Designing a minibinder against staphylococcal VraC

The target is the Staphylococcus protein VraC, or possibly one domain of it. Its site combines an exposed strand edge, an adjoining sheet surface and helices rich in aromatic side chains.

Target sequence: MQHFLSVGDREVKAYSFDKSAVQRYQQFFNMPQTTTVPLLMTARVWPLFSLFRPFKETAIRLVATEIETHYPLKVGEHYQVTMAVLKVQQIKSFQRYQMALSFDQGDTCHCRIIQTFVSRRVS

Starting binder, 74 residues: MLKKIKLKAEGTTDESIEKSLDNPKARNYLIGFIKLAADPLESEKKPVDFGSPEIFEKMKKEIEKQNKIIQKLQ

Predicted starting complex, target first:
């Protein structure tokens, strides 16, 4: 399992934010009803990646989020989303992972979310 | 124009992180964040899926706080 999450591991998928999902998030958090996707909604995409599957069954803690934005993300637009493992560190009994989702159109990155997770060491 | 937004959990030393990973409730922390990011109205129907209603409310408040920080930087 853990040797499938190494620095340089990546997976690419097409993705689009549907209107109703964005509206439900905006309504719940009392945000303006716009066609711009709230940036924290990008985290909903993690479970779509097969590389992310090991984290679904593991005690894991989110310790940092960094968002890099060049252009707004829009409802209905099609993105290529790249999941990449940027850093893996072993620290005593736990592992720290830095992973990114990059939302691109062509050669242009519109938004990149980088999250740092810690989980129990496995063997 | 590139904008960078950094959001970090408070008070996290390596020892504190290691102790928190022994807590059974920690297993739902990332999944809870993802569930609220995906569909918060559906998540509100089953707060025990986050481990407890208290963990659900804590995560909801954290996302509200982060949404406000992001809005200021727009």
């Amino acid at each position: 399992m853990q040797h499938f999450l190494s620095v340089g591991d990546r997976e690419v998928k097409a993705y689009s934010f549907d209107k109703s999902a964005v509206q439900r998030y905006q309504q719940f958090f009392n945000m303006p009803q716009t066609t711009t996707v709230p940036l924290l909604m990008t985290a909903r995409v993690w479970p779509l990646f097969s590389l992310f599957r090991p984290f679904k069954e593991t005690a894991i803690r989110l310790v940092a989020t960094e968002i890099e934005t060049h252009y707004p993300l829009k409802v209905g637009e099609h993105y290529q989303v790249t999941m990449a493992v940027l850093k893996v560190q072993q620290i005593k009994s736990f592992q720290r992972y830095q992973m990114a989702l990059s939302f691109d159109q062509g050669d242009t990155c519109h938004c990149r979310i980088i999250q740092t997770f810690v989980s129990r060491r496995v063997s | 124009m590139l904008k960078k937004i950094k959001l970090k959990a408070e008070g996290t030393t390596d020892e504190s992180i290691e102790k928190s990973l022994d807590n059974p409730k920690a297993r739902n922390y990332l999944i809870g964040f993802i569930k609220l990011a995906a569909d918060p109205l559906e998540s509100e129907k089953k707060p025990v899926d986050f481990g407890s209603p208290e963990i659900f409310e804590k995560m909801k408040k954290e996302i509200e706080k982060q949404n406000k920080i992001i809005q200021k930087l727009q």

All structures and binding effects here come from computation, not experiment. Each trial modifies the best design so far, called the template. Replaced residues are always the binder's, and the residues they contact are the target's.

1. I5V/A9S/I63M. Ile5 and Ala9 pair backbone to backbone with Ile67 and Val63, while Ile63 in helix 4 touches Phe29. Predicted affinity: improved, so this becomes the template. Those contacts survive, and Ser9 adds a hydrogen bond to the Leu62 backbone. A small hydroxyl plausibly suits the strand edge, though no replacement is tested alone.

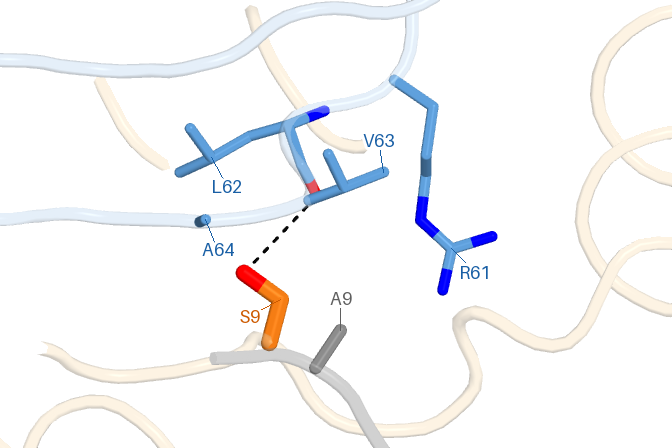
A9S near target Leu62 and Val63, with the old side chain gray, the new one orange and target residues blue. Each close-up shows one of several predicted models, with close polar atoms joined by dashes; the text follows the consensus of the predictions, so the two can differ.

2. D14K/E18Y/L21F/F56N. Asp14, Glu18 and Leu21 in helix 1 all meet Phe94, and Phe56 grazes Phe28. The computed verdict is a loss. Phe21 reaches more of the target, but Lys14 and Asn56 have no stable partner, and Tyr18 lacks the glutamate's hydrogen bond to Ser93. Extra bulk apparently fails to compensate.

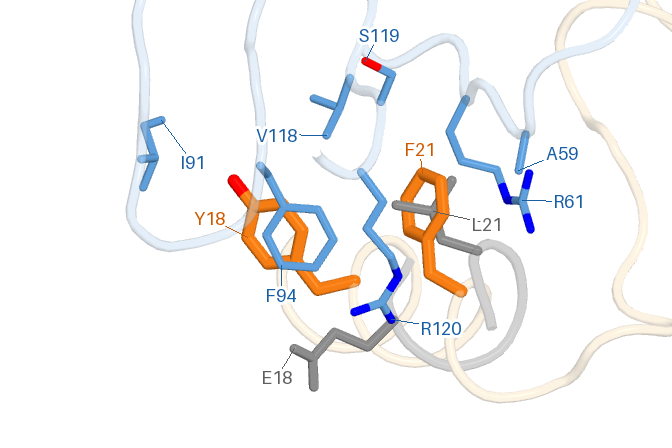
L21F and E18Y near target Phe94, Val118 and Arg120.

3. M1K/L7I/M63F. Met1 brushes Thr69 and His70, Leu7 pairs with Thr65, and Met63 touches Phe29. With these applied, binding is expected to stay about flat, and the template stands. Phe63 adds Tyr25 and Leu40 without evident benefit. Ile7 keeps the pairing, which runs through the backbone.

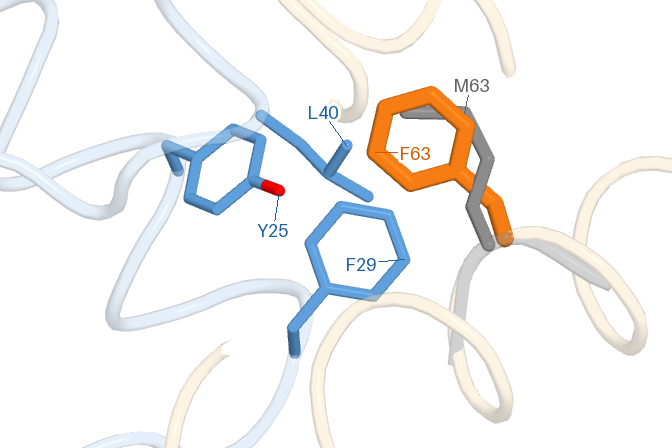
M63F beside target Tyr25, Phe29 and Leu40.

4. L7Q/I17D/E44W. Leu7 pairs with Thr65, Ile17 in helix 1 rests against Val63, Phe94 and Val118, and Glu44 meets Phe28. Here's what the set does: it sharply lowers predicted affinity. Gln7 and Trp44 keep their partners, while Asp17 loses Val63 and forms salt bridges with Arg61 and Arg96. These probably cannot repay the cost of putting a charge on a hydrophobic patch.

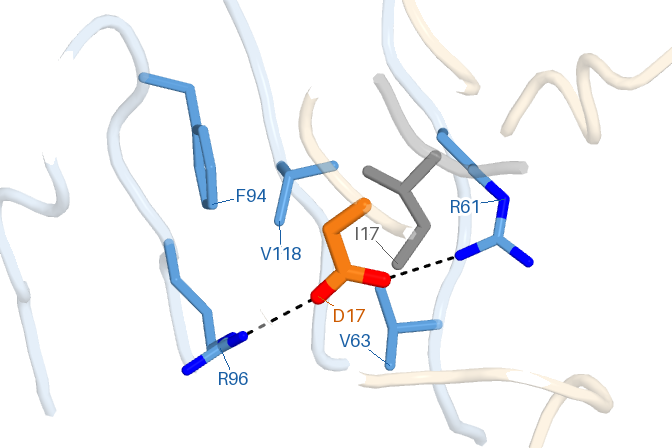
I17D near target Arg61, Phe94 and Arg96, with the old binder overlaid on the new pose.

5. L21K/L41P/F56Y. Leu21 nestles among Ile60, Phe94, Ser119 and Arg120, Leu41 covers Arg24 and Phe28, and Phe56 skims Phe28. Modelled affinity: severely compromised. Lys21 touches only Ser93, Pro41 keeps only Phe28, and Tyr56 stays marginal. A hydrophobic anchor seems lost, and proline may also disturb helix 3.

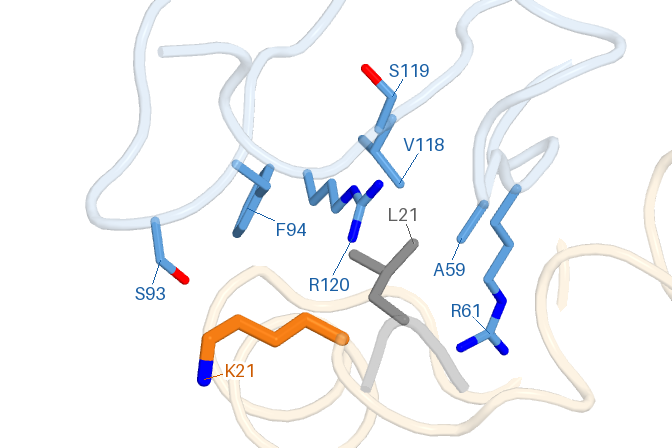
L21K near target Ser93, Phe94 and Arg120.

6. E18S/R27D/L36H. Glu18 contacts Ser93 and Phe94. In helix 2, Arg27 lies on Ala59 and Leu36 brushes Tyr25, Phe28 and Phe29. The predicted verdict is a large loss. Ser18 switches to Arg120, Asp27 hardly reaches Ile60, and His36 has no lasting contact. Binder Leu30 also leaves Ile60 and Phe117, suggesting that helix 2 sits less well.

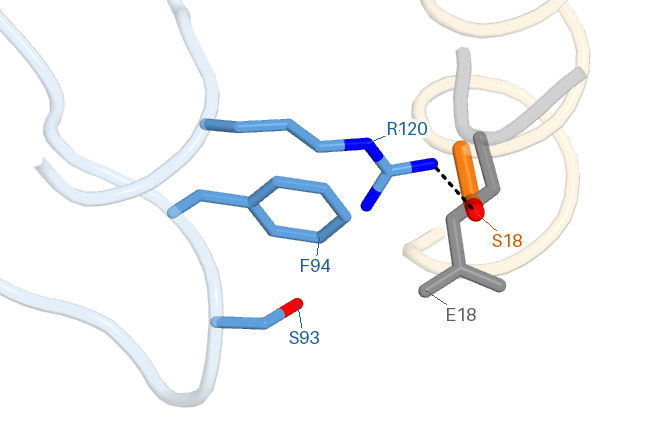
E18S with target Ser93, Phe94 and Arg120.

7. K4Y/A38T/P40I. Lys4 forms a salt bridge with Glu66, Ala38 sits against Arg44, and Pro40 in helix 3 contacts Tyr25, Phe28 and Phe29. Apply these and predicted binding falls steeply. No reliable pose emerges, so new contacts cannot be read. Losing proline's compact, rigid ring against the aromatics is one possible cause.

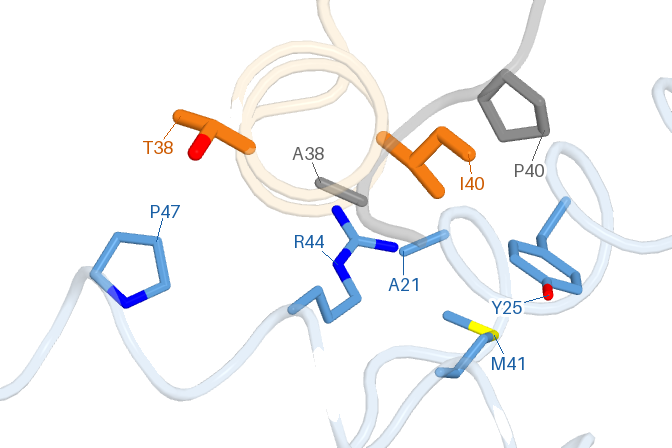
P40I and A38T near target Tyr25 and Arg44, with the old binder overlaid on the new pose.

8. E18K/I31Q/E64L. Glu18 contacts Ser93 and Phe94, Ile31 in helix 2 grazes Lys56, and Glu64 in helix 4 lies on Phe29. This combination raises computed affinity and becomes the template. Lys18 keeps Phe94, Gln31 remains peripheral, Leu64 keeps Phe29, and binder Asp14 gains a salt bridge to Lys92. Leucine likely suits an aromatic neighbour better than glutamate does, but the credit cannot be separated.

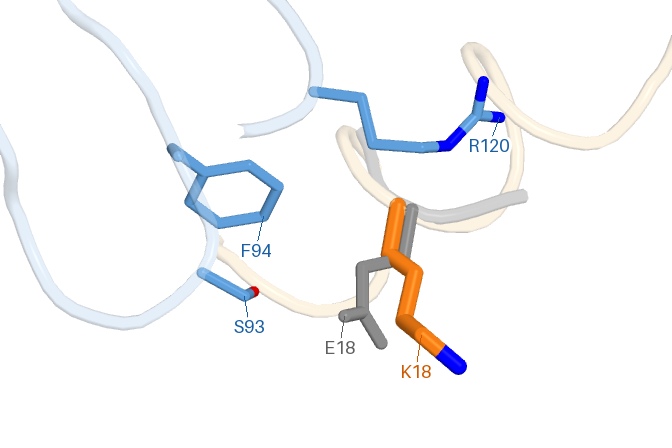
E18K with target Ser93, Phe94 and Arg120.

9. I17E/D39L/L41V. Ile17 touches Arg61, Val63, Phe94 and Val118, loop residue Asp39 pairs with the charge of Arg24, and Leu41 covers Arg24 and Phe28. Expected affinity: badly compromised. Glu17 bridges to Arg96 but leaves Phe94 and Arg61. Leu39 trades its salt bridge for Tyr25 and Phe28, and Val41 loses Phe28. As in trial 4, an acid seems a poor substitute for Ile17.

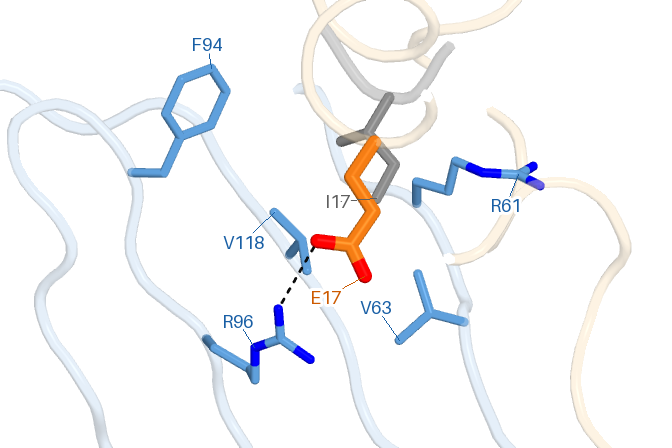
I17E among target Val63, Phe94, Arg96 and Val118.

10. K8Y/E10W/Q71W. Lys8 skims Val63 and Ala64, the Glu10 backbone bonds to Arg61, and Gln71 just reaches Met31 and Pro32. The computed verdict is roughly neutral, so the template stays. Tyr8 meets Ala64, Trp10 retains the bond, and Trp71 covers Met31, Pro32 and Thr36. These positions may be too exposed for added rings to matter.

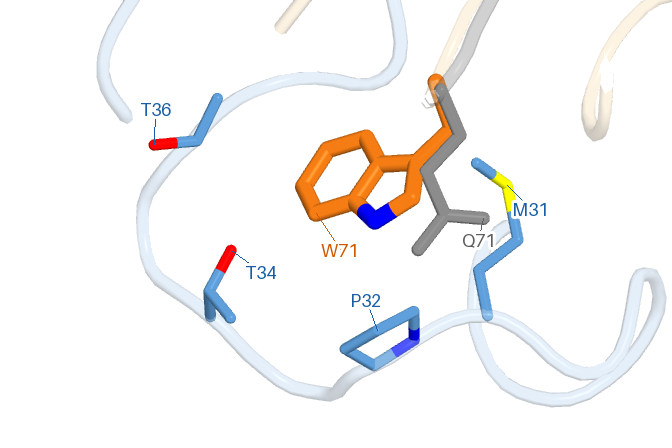
Q71W beside target Met31, Pro32 and Thr36.

11. I34T/A37I/N67M. In helix 2, Ile34 fits against Trp46, Pro47 and Phe52, and Ala37 against Met41, Ala43 and Arg44. Asn67 hydrogen-bonds to Tyr25. With these replacements, modelled binding drops a long way. Thr34 only brushes Pro47, Ile37 finds no new partners, and Met67 swaps the hydrogen bond for wider packing. Uncovering the Trp46 patch and losing that bond could both contribute.

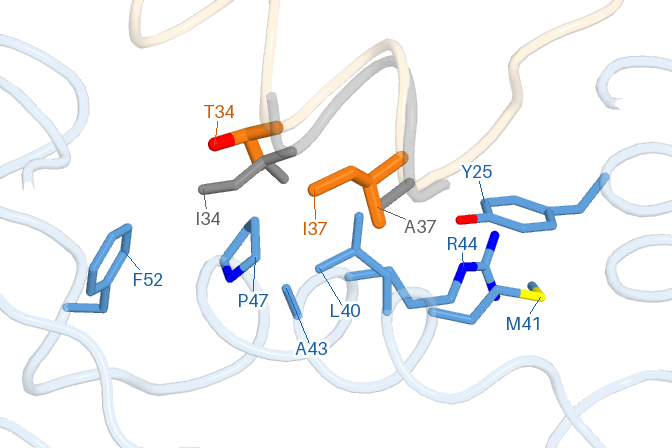
A37I and I34T near target Ala43, Arg44, Pro47 and Phe52.

12. K3R/K4H/L30I/I70D. Lys3 pairs with Thr69 and Lys4 touches Glu68. Leu30 contacts Phe52, Ile60 and Phe117, while Ile70 contacts Leu39, Leu40 and Ile67. The set greatly lowers predicted affinity. The binder's placement is too uncertain to assign contacts, but Asp70 is a reasonable suspect, since it puts a charge where the partners were all hydrophobic.

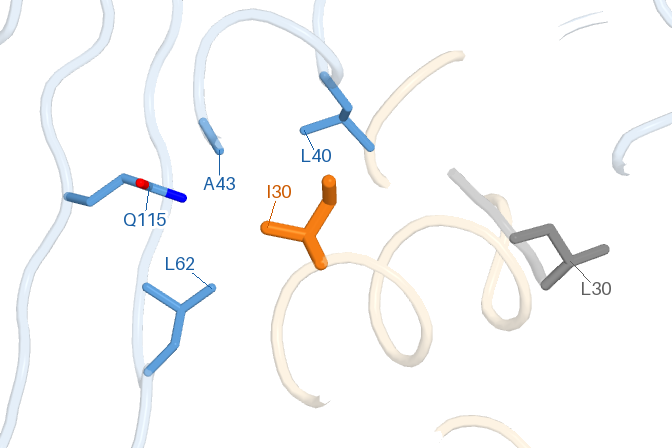
L30I near target Leu40, Ala43 and Leu62, with the old binder overlaid on the new pose.

13. K18I/A38Q/L41F/L64F. Lys18 touches Phe94, Ala38 meets Arg44, Leu41 covers Arg24 and Phe28, and Leu64 lies on Phe29. Predicted affinity: compromised. Gln38 adds a hydrogen bond to Arg44, Phe41 adds Gln27, and Phe64 adds Phe28. However, binder Ile18 and Asp14 both come off Phe94, which may outweigh those additions.

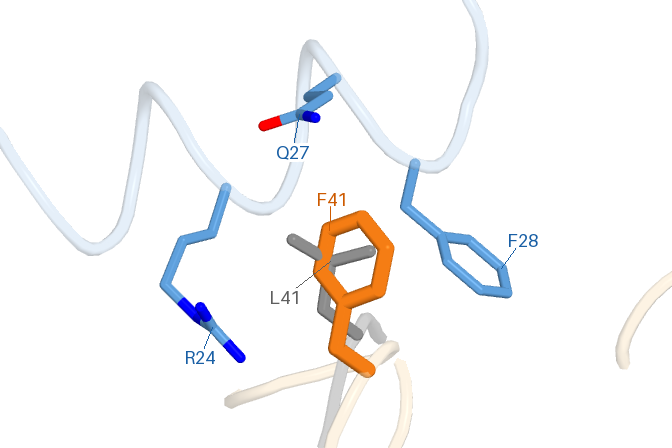
L41F beside target Arg24, Gln27 and Phe28.

14. K8W/S20W/L30I. Lys8 lightly touches Val63 and Ala64, Ser20 grazes Arg61, and Leu30 sits among Phe52, Ile60 and Phe117. The modelled verdict is a loss. The tryptophans settle on Ala64 and Arg61, but Ile30 misses Phe52 and binder Ile17 leaves Val63. Isoleucine branches closer to the backbone than leucine and may fit position 30 less well.

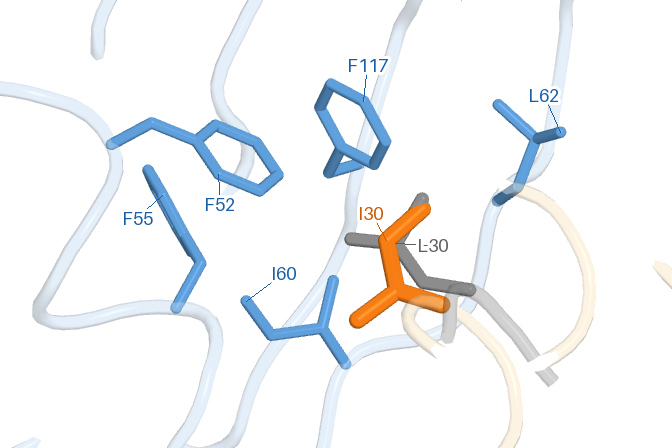
L30I among target Phe52, Ile60 and Phe117.

15. N23D/A26S/G32K/L36I. Loop residues Asn23 and Ala26, and Gly32 in helix 2, have no persistent target contact, while Leu36 touches Phe28. Once these are applied, binding is predicted to go up, giving a new template. The first three positions remain uninvolved, and Ile36 merely brushes Phe29. Elsewhere, binder Arg27 and Gln31 gain hydrogen bonds to the backbones of Ile60 and Thr58. The effect looks indirect, perhaps because replacing glycine steadies the helix.

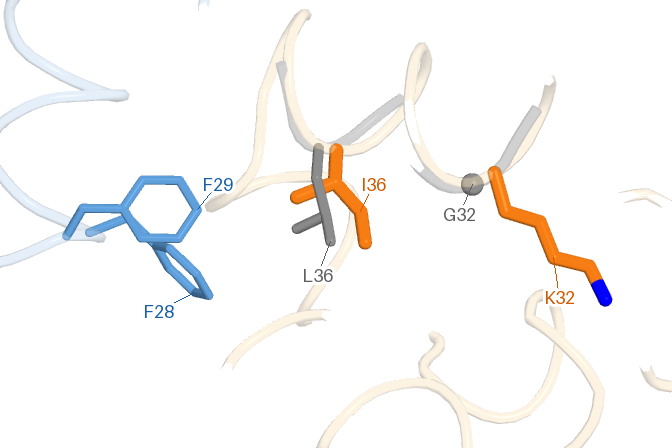
L36I and G32K with target Phe28 and Phe29.

16. M1Y/S9Y/D14L/A37W. Met1 skims Thr69 and His70, Ser9 bonds to Leu62 and Val63, Asp14 contacts Lys92 and Phe94, and Ala37 lightly touches the surface around Ala43. Together these cut computed affinity heavily. Tyr1 is disengaged, Tyr9 reaches Thr65 but forfeits the serine's hydrogen bonds, and Leu14 loses the Lys92 salt bridge. Trp37 meets Ala43, Arg44 and Leu62, while binder Phe33 leaves Leu40 and Ala43. The large rings probably crowd the interface.

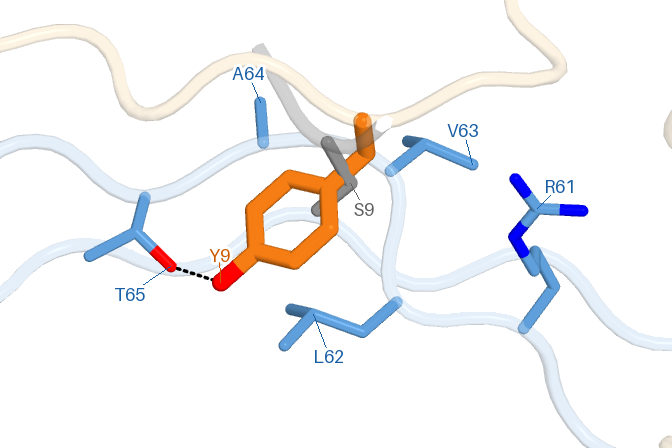
S9Y along target Leu62, Val63 and Thr65.

17. S9D/I34L/P40I/Q74I. Ser9 bonds to Leu62 and Val63, Ile34 covers the Trp46 patch, Pro40 meets Tyr25, Phe28 and Phe29, and Gln74 bonds to the Val37 backbone. Expected affinity: greatly compromised. Asp9 turns to a salt bridge with Arg61, Leu34 shifts to Ala43, Ile40 keeps only Phe28, and Ile74 retains Leu39 without the bond. Hydrophobicity alone seems insufficient at positions 34 and 40, where shape may also count.

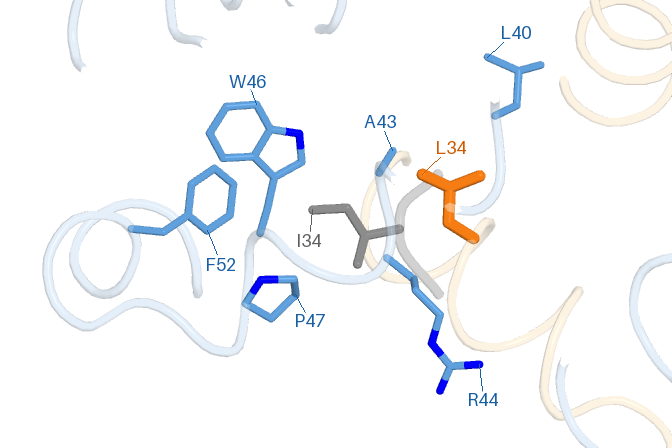
I34L near target Ala43, Trp46, Pro47 and Phe52.

The best design comes from trial 15 and is predicted to bind far better than the start. It carries I5V/A9S/I63M, E18K/I31Q/E64L and N23D/A26S/G32K/L36I.

Final sequence: MLKKVKLKSEGTTDESIKKSLDDPKSRNYLQKFIKIAADPLESEKKPVDFGSPEIFEKMKKEMLKQNKIIQKLQ

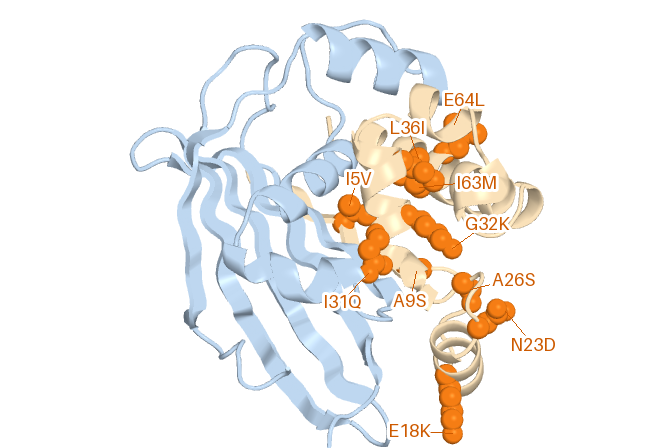
The final complex, with the target pale blue, the binder pale orange and side chains that differ from the start as orange spheres.

Because replacements always come in groups, the preferences at single positions are inferences. The predictions favor a binder strand whose residues 3, 5 and 7 pair with target Thr69, Ile67 and Thr65, followed by a small hydrogen-bonding residue, Ser9. They also favor closely fitted hydrophobic anchors: Ile17 and Leu21 around Phe94, Leu30 against Phe52 and Phe117, Ile34 by Trp46, and Ile70 on Leu39 and Leu40. The target's Tyr25, Phe28 and Phe29 cluster suits binder Pro40, Met63 and Leu64. Polar support comes from Asn67 bonding to Tyr25, and from Asp14 and Asp39 pairing with Lys92 and Arg24.

The predictions argue against charges at binder positions 17, 21 and 70, bulky side chains at 9 and 37, and even hydrophobic reshaping at 30, 34 and 40. Extra aromatics at the rim bring no clear computed gain, whereas positions just outside the interface are worth exploring.